# Mutating an antibody Fv against a Synechococcales acetyltransferase

The target is a protein annotated as an acetyltransferase from Synechococcales, possibly just one domain of it.

Target sequence: MTEQTSQAPSIEELIETITELTAYRERLFDDVVGLGKKLRLSQKKIDATIKEHPELTRIDEILTQLKLQRDTQESQA

Starting Fv: VH: EVQLVESGGGLVQPGGSLRLSCAASGFTAFYYSMHWVRQAPGKGLEWVASIGLRDGYTSYADSVKGRFTISADTSKNTAYLQMNSLRAEDTAVYYCARRGINIDLTTLTLIGQSDYWGQGTLVTVSS VL: DIQMTQSPSSLSASVGDRVTITCRASQSVGYSLAWYQQKPGKAPKLLIYSASTLQSGVPSRFSGSRSGTDFTLTISSLQPEDFATYYCQQRYIAPYTFGQGTKVEIK

Backbone model:
Amino acid sequence: MTEQTSQAPSIEELIETITELTAYRERLFDDVVGLGKKLRLSQKKIDATIKEHPELTRIDEILTQLKLQRDTQESQA
Amino acid sequence: EVQLVESGGGLVQPGGSLRLSCAASGFTAFYYSMHWVRQAPGKGLEWVASIGLRDGYTSYADSVKGRFTISADTSKNTAYLQMNSLRAEDTAVYYCARRGINIDLTTLTLIGQSDYWGQGTLVTVSS
Amino acid sequence: DIQMTQSPSSLSASVGDRVTITCRASQSVGYSLAWYQQKPGKAPKLLIYSASTLQSGVPSRFSGSRSGTDFTLTISSLQPEDFATYYCQQRYIAPYTFGQGTKVEIK
């Protein structure tokens, strides 16, 4: 059941996934900013919280890789 | 093995309330959401509501907005649909579905999407 | 809200026929389009996601394609088990709307 990962994803699948994870990233980013403002944190502290946020960092790493794969596949088409 | 089991359906009078549950087992994904989709007798599929399980983000169809509330208890792997002010047109089989994006976190590659459905639970709204 | 207009509403076909079902989005949904098969008394089953990606375990006679906001599900050679109702769904932005369905019946 878990052995079906040997196929590279299509460009279409990459595009849909990038779109969905970007929207998730935007919601998470807005939540972090919103909580910081509700707690009356300085903009400097809010920016530091964003930079150090483990989930935002993980999503950004994944999105970077998926975008690279999309761009590589498009250039080979 | 992934299983989704709906419960809480039944007969209710107009204006009444019901709470549906969707218990899930054997399901993991990097990002996933729970959805309720309904189907009135002899009719097509209608998306009702969803909740993102990592961020709690909720969305609703216009036909249920303000009357239905989706929620989740991630510790019990269960999603809920609280249905208030029920109307005859809410009569339907209610399916829960879980949709996930699977990422191999070692390689940061997309494994694929998963899509699982329960068997449905019938809600009948009539006098 | 994005409206999904599916056509035809029903069709009659014989085993071995090539069947084409179309779905039009009222605005762009990118490639975020899924196709489902549903048999009476059963939950829907995902056939295709991302417009053209076959779900695991789905026979290769099923294919999907996109041209702008127009999407097509094709069954290259209809089999007895393919008589069912088919739905498209846009997965781009909530509300994640379905088409009205296409019933494929035996001729």

The site is mostly helical, running from Pro9 to Arg27 and from Glu55 to Gln69, with many glutamates among hydrophobic side chains. Binder residues carry a VH or VL label, and all others belong to the target. Numbering is sequential along each chain, not by an antibody scheme.

All structures and outcomes here come from computation, not experiment. Each variant is built on and compared with the current lead, initially the starting Fv.

## 1. VH D55Y + VH R99G

Basically, VH D55Y + VH R99G pushes predicted binding sharply downward. In the lead, VH Asp55 in CDR-H2 pairs with Arg27 and rests against Tyr24, while VH Arg99 in CDR-H3 forms salt bridges to Glu16 and Glu20. The variant has no reliable pose. Losing both complementary charges is a plausible cause.

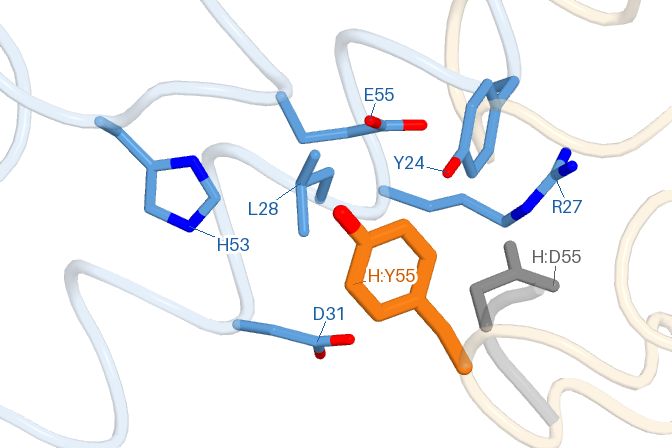
VH D55Y overlaid on the lead's pose near Tyr24 and Arg27, with the old side chain gray, the new one orange and target residues blue. Only one of the repeated predictions is pictured each time, with dashes for its possible hydrogen bonds; the text counts only contacts that most of the models share.

## 2. VH I101W + VH L105F

Predicted engagement by the VH I101W + VH L105F variant wanes severely. In CDR-H3, VH Ile101 fits against Thr17, Glu20 and Leu21, whereas VH Leu105 only grazes Ile62. No dependable complex emerges. Tryptophan may be too bulky for the snugger position, though the mutations are not separated.

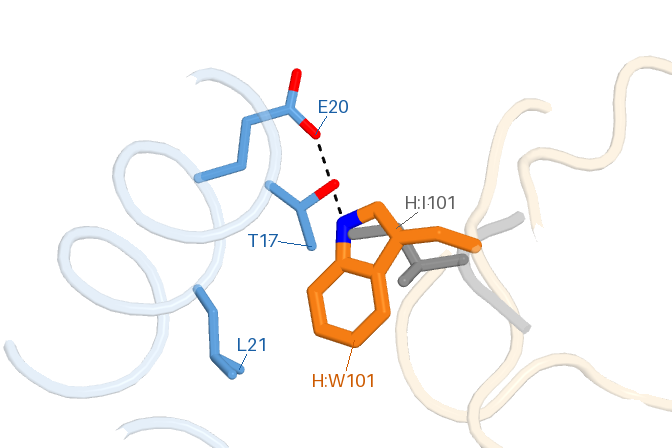
VH I101W beside Thr17, Glu20 and Leu21.

## 3. VH L105Y + VL S52T

Swap in VH L105Y + VL S52T and the Fv is expected to bind much like the current lead. VH Tyr105 trades a glancing contact with Ile62 for a backbone-mediated hydrogen bond to Arg58. In CDR-L2, VL Thr52 hydrogen-bonds to Glu12, which serine hardly reached. Neither mutation is kept, but tolerance of an aromatic at VH 105 casts suspicion on the tryptophan in variant 2.

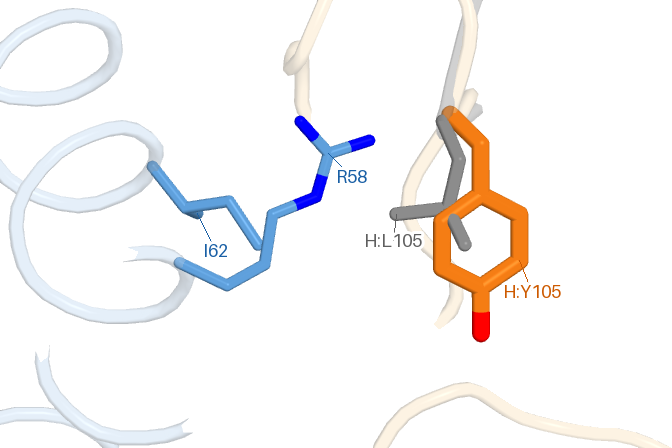
VH L105Y with Arg58 and Ile62.

## 4. VH R54K + VL R91L

For the VH R54K + VL R91L variant, computed binding strength shrinks drastically. VH Arg54 in CDR-H2 packs against and hydrogen-bonds to Tyr24, and pairs with Glu55. VL Arg91 in CDR-L3 just brushes Glu16. The variant cannot be placed confidently. Lysine preserves charge while leucine removes it, so VL Arg91 may matter more than its slight contact suggests.

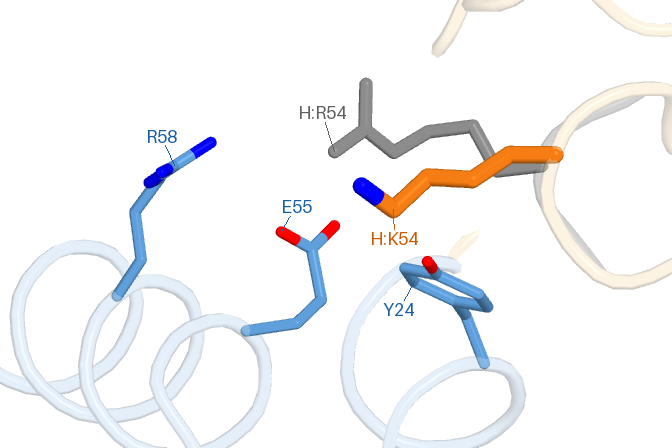
VH R54K overlaid on the lead's pose near Tyr24, Glu55 and Arg58.

## 5. VH D55S + VL Y49W

Against the current lead, VH D55S + VL Y49W loses heavily on predicted affinity. Serine cannot reproduce the salt bridge from VH Asp55 to Arg27. Tryptophan lacks the hydroxyl of framework VL Tyr49, which packs against and hydrogen-bonds to Glu13. With no trustworthy pose, either loss could be responsible.

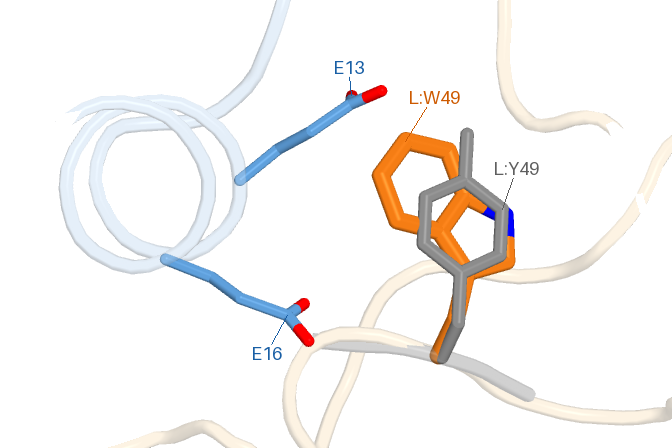
VL Y49W overlaid on the lead's pose near Glu13 and Glu16.

## 6. VL Y31R + VL S32N

When VL Y31R + VL S32N is applied, binding should weaken greatly. In CDR-L1, VL Tyr31 covers Glu12 and Ile15, and VL Ser32 sits against Glu16. Arginine might seem suited to this acidic patch, yet no convincing pose results. The ring's packing may count for more than added charge, or asparagine may crowd Glu16.

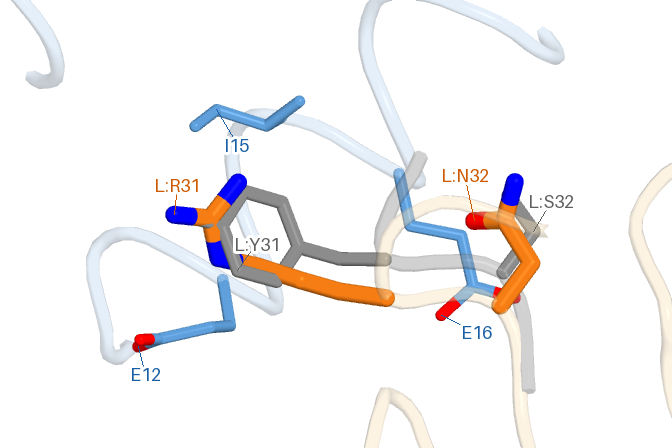
VL Y31R + VL S32N with Glu12, Ile15 and Glu16.

## 7. VH R99I + VL Y31Q

VH R99I + VL Y31Q drives predicted binding steeply downward. Isoleucine cannot pair with Glu16 and Glu20 as VH Arg99 does, and glutamine offers Glu12 and Ile15 no aromatic face. The pose is again uncertain. Both positions now appear in two large losses, always alongside another mutation.

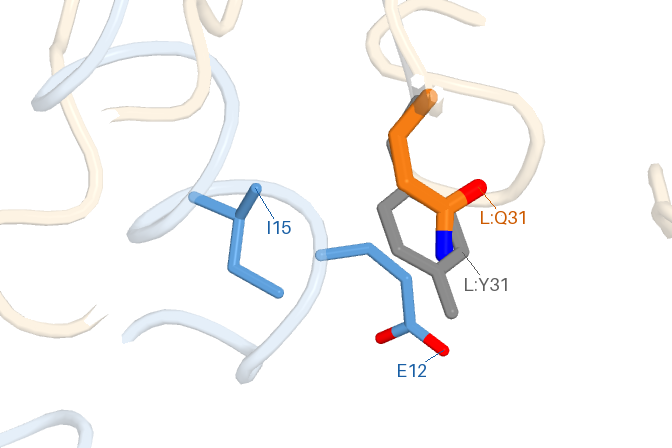
VL Y31Q overlaid on the lead's pose near Glu12 and Ile15.

## 8. VL S32P + VL S52F

Modelled engagement by VL S32P + VL S52F stays about the same. VL Pro32 keeps serine's packing on Glu16, and VL Phe52 leans more fully on Glu12. Meanwhile VL Ser50 loses its backbone-mediated hydrogen bond to Glu16, and VL Tyr92 leaves Thr19. Gains and losses may cancel, and the lead stands.

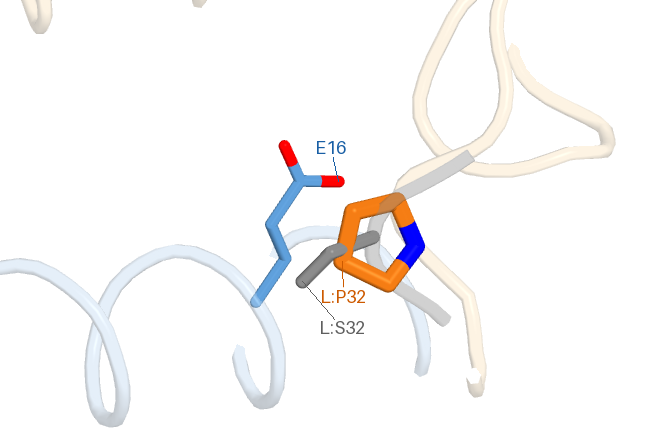
VL S32P against Glu16.

## 9. VH Q113L + VL G30S

Swap in VH Q113L + VL G30S and the Fv ends up a stronger predicted binder. In CDR-H3, VH Gln113 hydrogen-bonded to Glu16; leucine instead packs against Glu13 and makes a backbone-mediated hydrogen bond to it. VL Ser30 in CDR-L1 lightly touches Ile15, where glycine had no steady contact.

VH Leu110 also gains a backbone-mediated bond to Gln69, and VL Ser50 settles against Glu12. Leucine may suit the nonpolar stem of Glu13, but credit belongs to the pair. Both mutations enter the current lead.

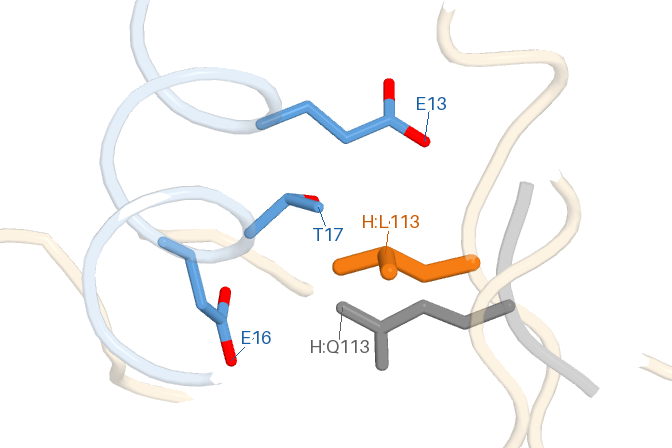
VH Q113L with Glu13, Glu16 and Thr17.

## 10. VH Y57F + VL R91S

For VH Y57F + VL R91S, expected binding strength falls a long way, and no reliable pose remains. VH Tyr57 in CDR-H2 lies against Arg27, and phenylalanine retains the ring. The more radical change again removes VL Arg91, near Glu16. That arginine may support the loops or complement the site's charge; its direct contact explains little.

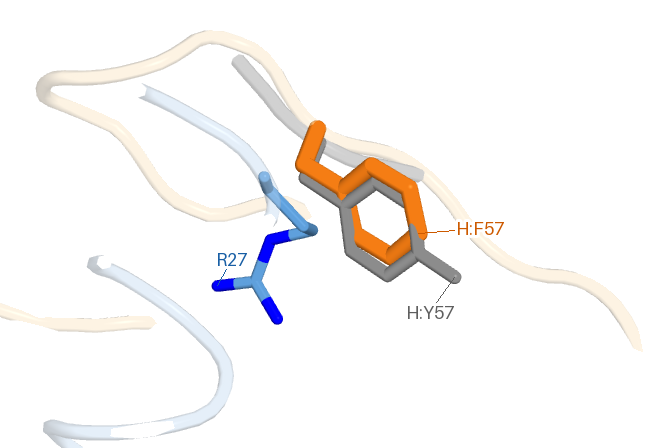
VH Y57F overlaid on the lead's pose near Arg27.

## 11. VH Y31F + VH S114H

Against the current lead, VH Y31F + VH S114H roughly ties on predicted affinity. In CDR-H1, VH Phe31 gives up tyrosine's hydrogen bond to Arg27, keeps Leu21 and Tyr24, and adds Glu20. VH 114 makes no steady contact either way. VH Phe30 gains Arg58, but VH Arg54 nears that like charge and VH Ile103 loses Ile62. The hydroxyl looks dispensable, though neither mutation is kept.

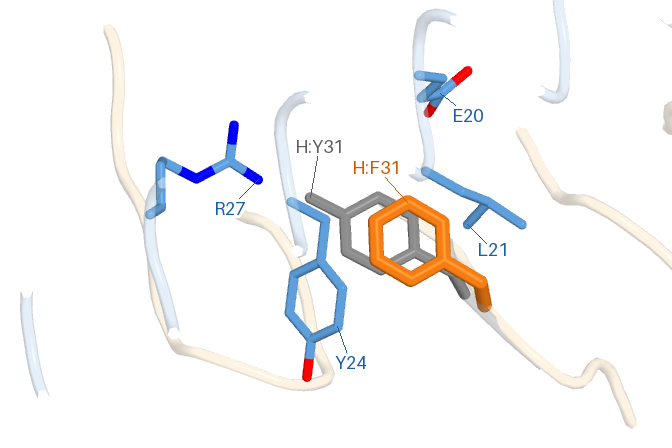
VH Y31F with Glu20, Leu21, Tyr24 and Arg27.

## 12. VH F30A + VH Y57R

With VH F30A + VH Y57R, binding should weaken. Alanine abandons the hydrophobic patch of Leu21, Ile59 and Ile62 that VH Phe30 covers in CDR-H1. VH Arg57 gains a salt bridge to target Asp31 but lies against the like-charged Arg27, which also loses its hydrogen bond from VH Tyr31. Lost packing and repulsion probably outweigh the new pairing.

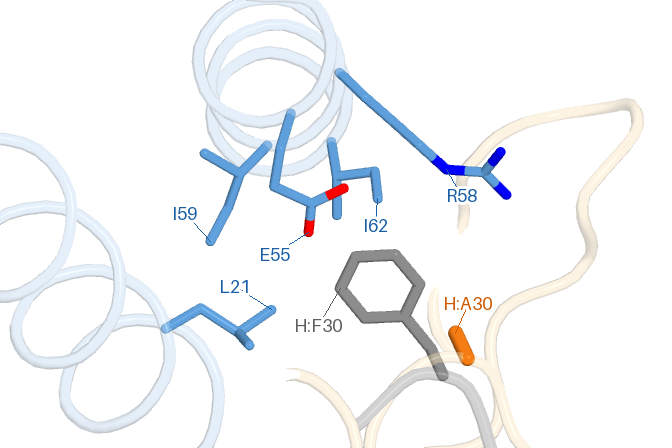
VH F30A with Leu21, Arg58, Ile59 and Ile62.

## 13. VL T53E + VL Y92D

VL T53E + VL Y92D nudges no new strength out of the interface: predicted binding plainly drops. VL Glu53 in CDR-L2 retains threonine's hydrogen bond to Ser10 but brings negative charge close to Glu12 and Glu13. VL Asp92 in CDR-L3 scarcely reaches Thr19, where tyrosine packed. Repulsion from the acidic helix is a likely contributor.

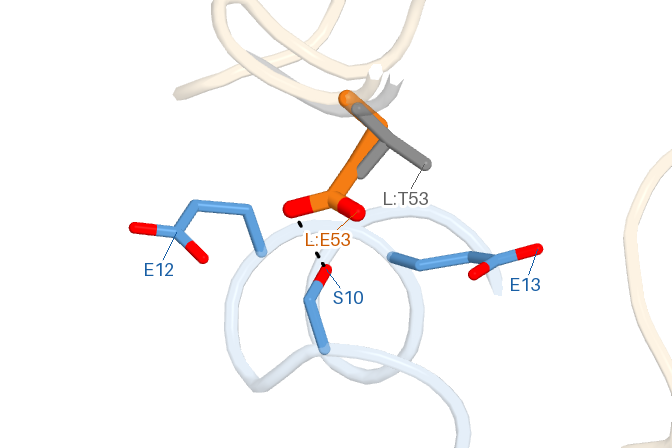
VL T53E with Ser10, Glu12 and Glu13.

## 14. VH R54N + VL Y92N

Predicted engagement by VH R54N + VL Y92N holds about level, so the lead stays. VH Asn54 keeps contact with Tyr24 without arginine's salt bridge to Glu55, VL Asn92 only skims Thr19, and VH Phe30 gains Arg58. Both original side chains appear replaceable, which points toward VL R91L in variant 4 and added negative charge in variant 13.

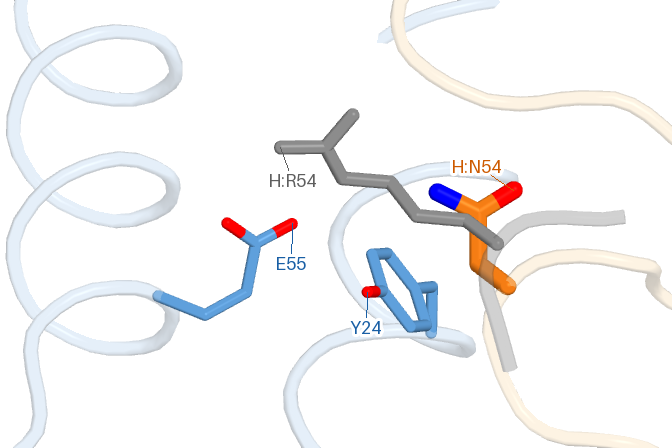
VH R54N with Tyr24 and Glu55.

## 15. VH Y31F + VH G100D

Swap in VH Y31F + VH G100D and the Fv is predicted to bind more strongly. VH Phe31 loses the hydrogen bond to Arg27 but now spans Leu21, Tyr24, Ile59 and Ile62, a good match for a nonpolar ring. VH Phe30 moves from Ile62 to Arg58, and VH Ile101 releases Thr17 and Leu21.

VH Asp100 in CDR-H3, like the glycine before it, has no steady target contact. Since VH Y31F only tied in variant 11, aspartate may help indirectly, perhaps by shaping the loop. Both mutations join the current lead.

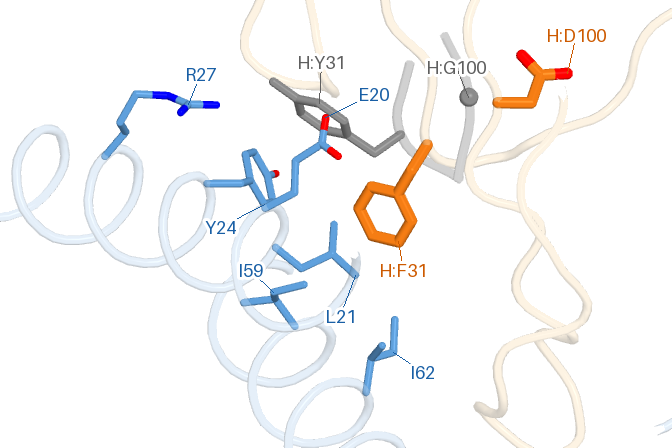
VH Y31F + VH G100D with Leu21, Tyr24, Arg27, Ile59 and Ile62.

## 16. VH F31D + VL L54Q

For VH F31D + VL L54Q, computed binding strength shrinks. VH Asp31 retains only a faint touch on Leu21 from the ring's broad footprint, although VH Phe30 moves onto Ile59 and Ile62. VL 54 stays off the target. A short, charged side chain probably suits this hydrophobic patch poorly.

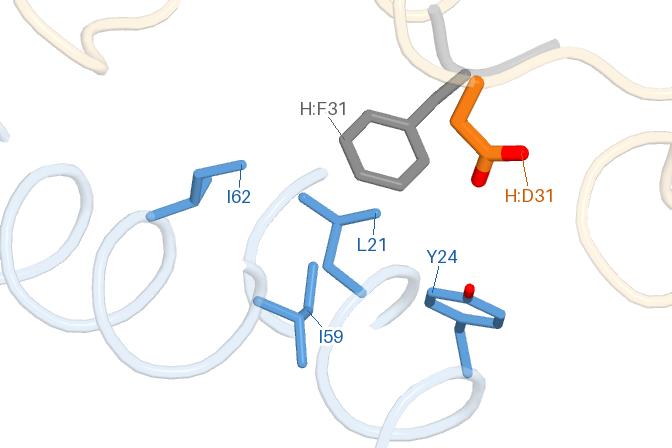
VH F31D with Leu21, Tyr24, Ile59 and Ile62.

## 17. VH I101Y + VH L110P

Against the current lead, VH I101Y + VH L110P loses badly on predicted affinity. VH Tyr101 adds Thr17 to isoleucine's contact with Glu20. VH Pro110 keeps Pro9 and Leu14 and reaches Leu66, but forfeits Glu13, Thr17 and the backbone-mediated bond to Gln69. VH Arg99 loses its salt bridge to Glu20, and VH Phe31 cedes Ile59 and Ile62 to VH Phe30. Either proline or the larger ring could distort CDR-H3.

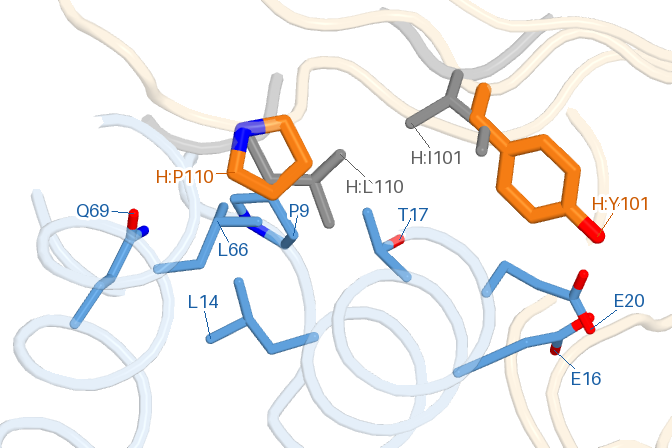
VH I101Y + VH L110P with Pro9, Leu14, Thr17, Glu20, Leu66 and Gln69.

## 18. VH L53D + VH L113Y

When VH L53D + VH L113Y is applied, binding should weaken sharply. VH Leu53 in CDR-H2 lightly borders Glu20, Leu21, Tyr24 and Arg27; aspartate holds none of them. VH Tyr113 trades leucine's contacts with Glu13 for a hydrogen bond to Thr17. The pose shifts, separating VH Phe30 from Arg58, VH Ile103 from Leu66 and VL Tyr92 from Thr19. Charge near Glu20 or bulk at VH 113 may be responsible.

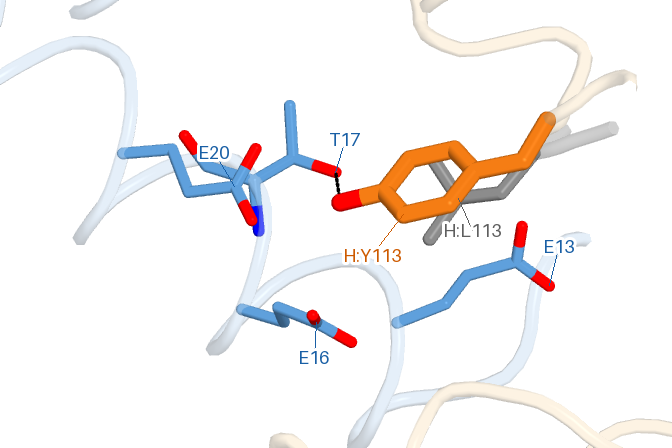
VH L113Y with Glu13, Glu16, Thr17 and Glu20.

## The resulting design

Variant 15 is the best overall, carrying VH Y31F + VH G100D + VH Q113L + VL G30S. Its interface is modelled with confidence, and its predicted binding is far better than the starting Fv's.

Final Fv: VH: EVQLVESGGGLVQPGGSLRLSCAASGFTAFFYSMHWVRQAPGKGLEWVASIGLRDGYTSYADSVKGRFTISADTSKNTAYLQMNSLRAEDTAVYYCARRDINIDLTTLTLIGLSDYWGQGTLVTVSS VL: DIQMTQSPSSLSASVGDRVTITCRASQSVSYSLAWYQQKPGKAPKLLIYSASTLQSGVPSRFSGSRSGTDFTLTISSLQPEDFATYYCQQRYIAPYTFGQGTKVEIK

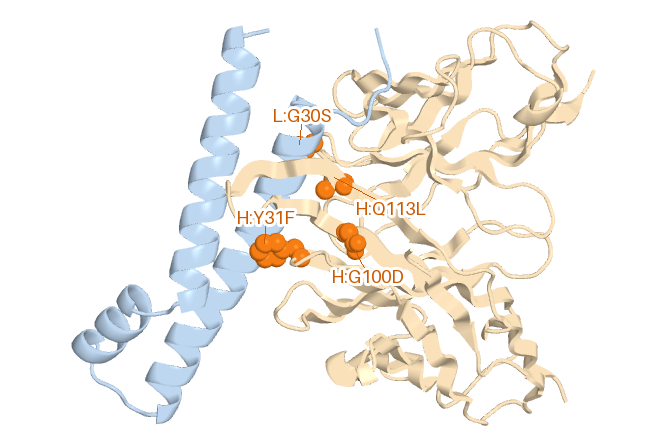
The final complex, with the target pale blue, the Fv pale orange and side chains that differ from the start as orange spheres.

## What this target wants

The predictions favor nonpolar packing supported by well-placed charges, though paired mutations leave individual roles inferred. Aromatic rings suit VH 30 and VH 31, with VH Phe31 covering Leu21, Tyr24, Ile59 and Ile62. CDR-H3 contributes aliphatic side chains: VH Ile101 on Glu20, VH Ile103 and VH Leu108 around Ile62, VH Leu110 between Pro9 and Thr17, and VH Leu113 on Glu13.

They also favor keeping VH Arg99 opposite Glu16 and Glu20, VH Asp55 opposite Arg27, VL Tyr31 over Glu12 and Ile15, and VL Tyr49 at Glu13. VL Arg91 and VH Asp100 seem worth retaining despite little or no direct contact. VH 54, VH 105, VL 52 and VL 92 accept some substitutions.

The modelled losses argue against acids facing the glutamates or the hydrophobic patch, positive charge beside Arg27, large rings at VH 101 or VH 113, and proline at VH 110.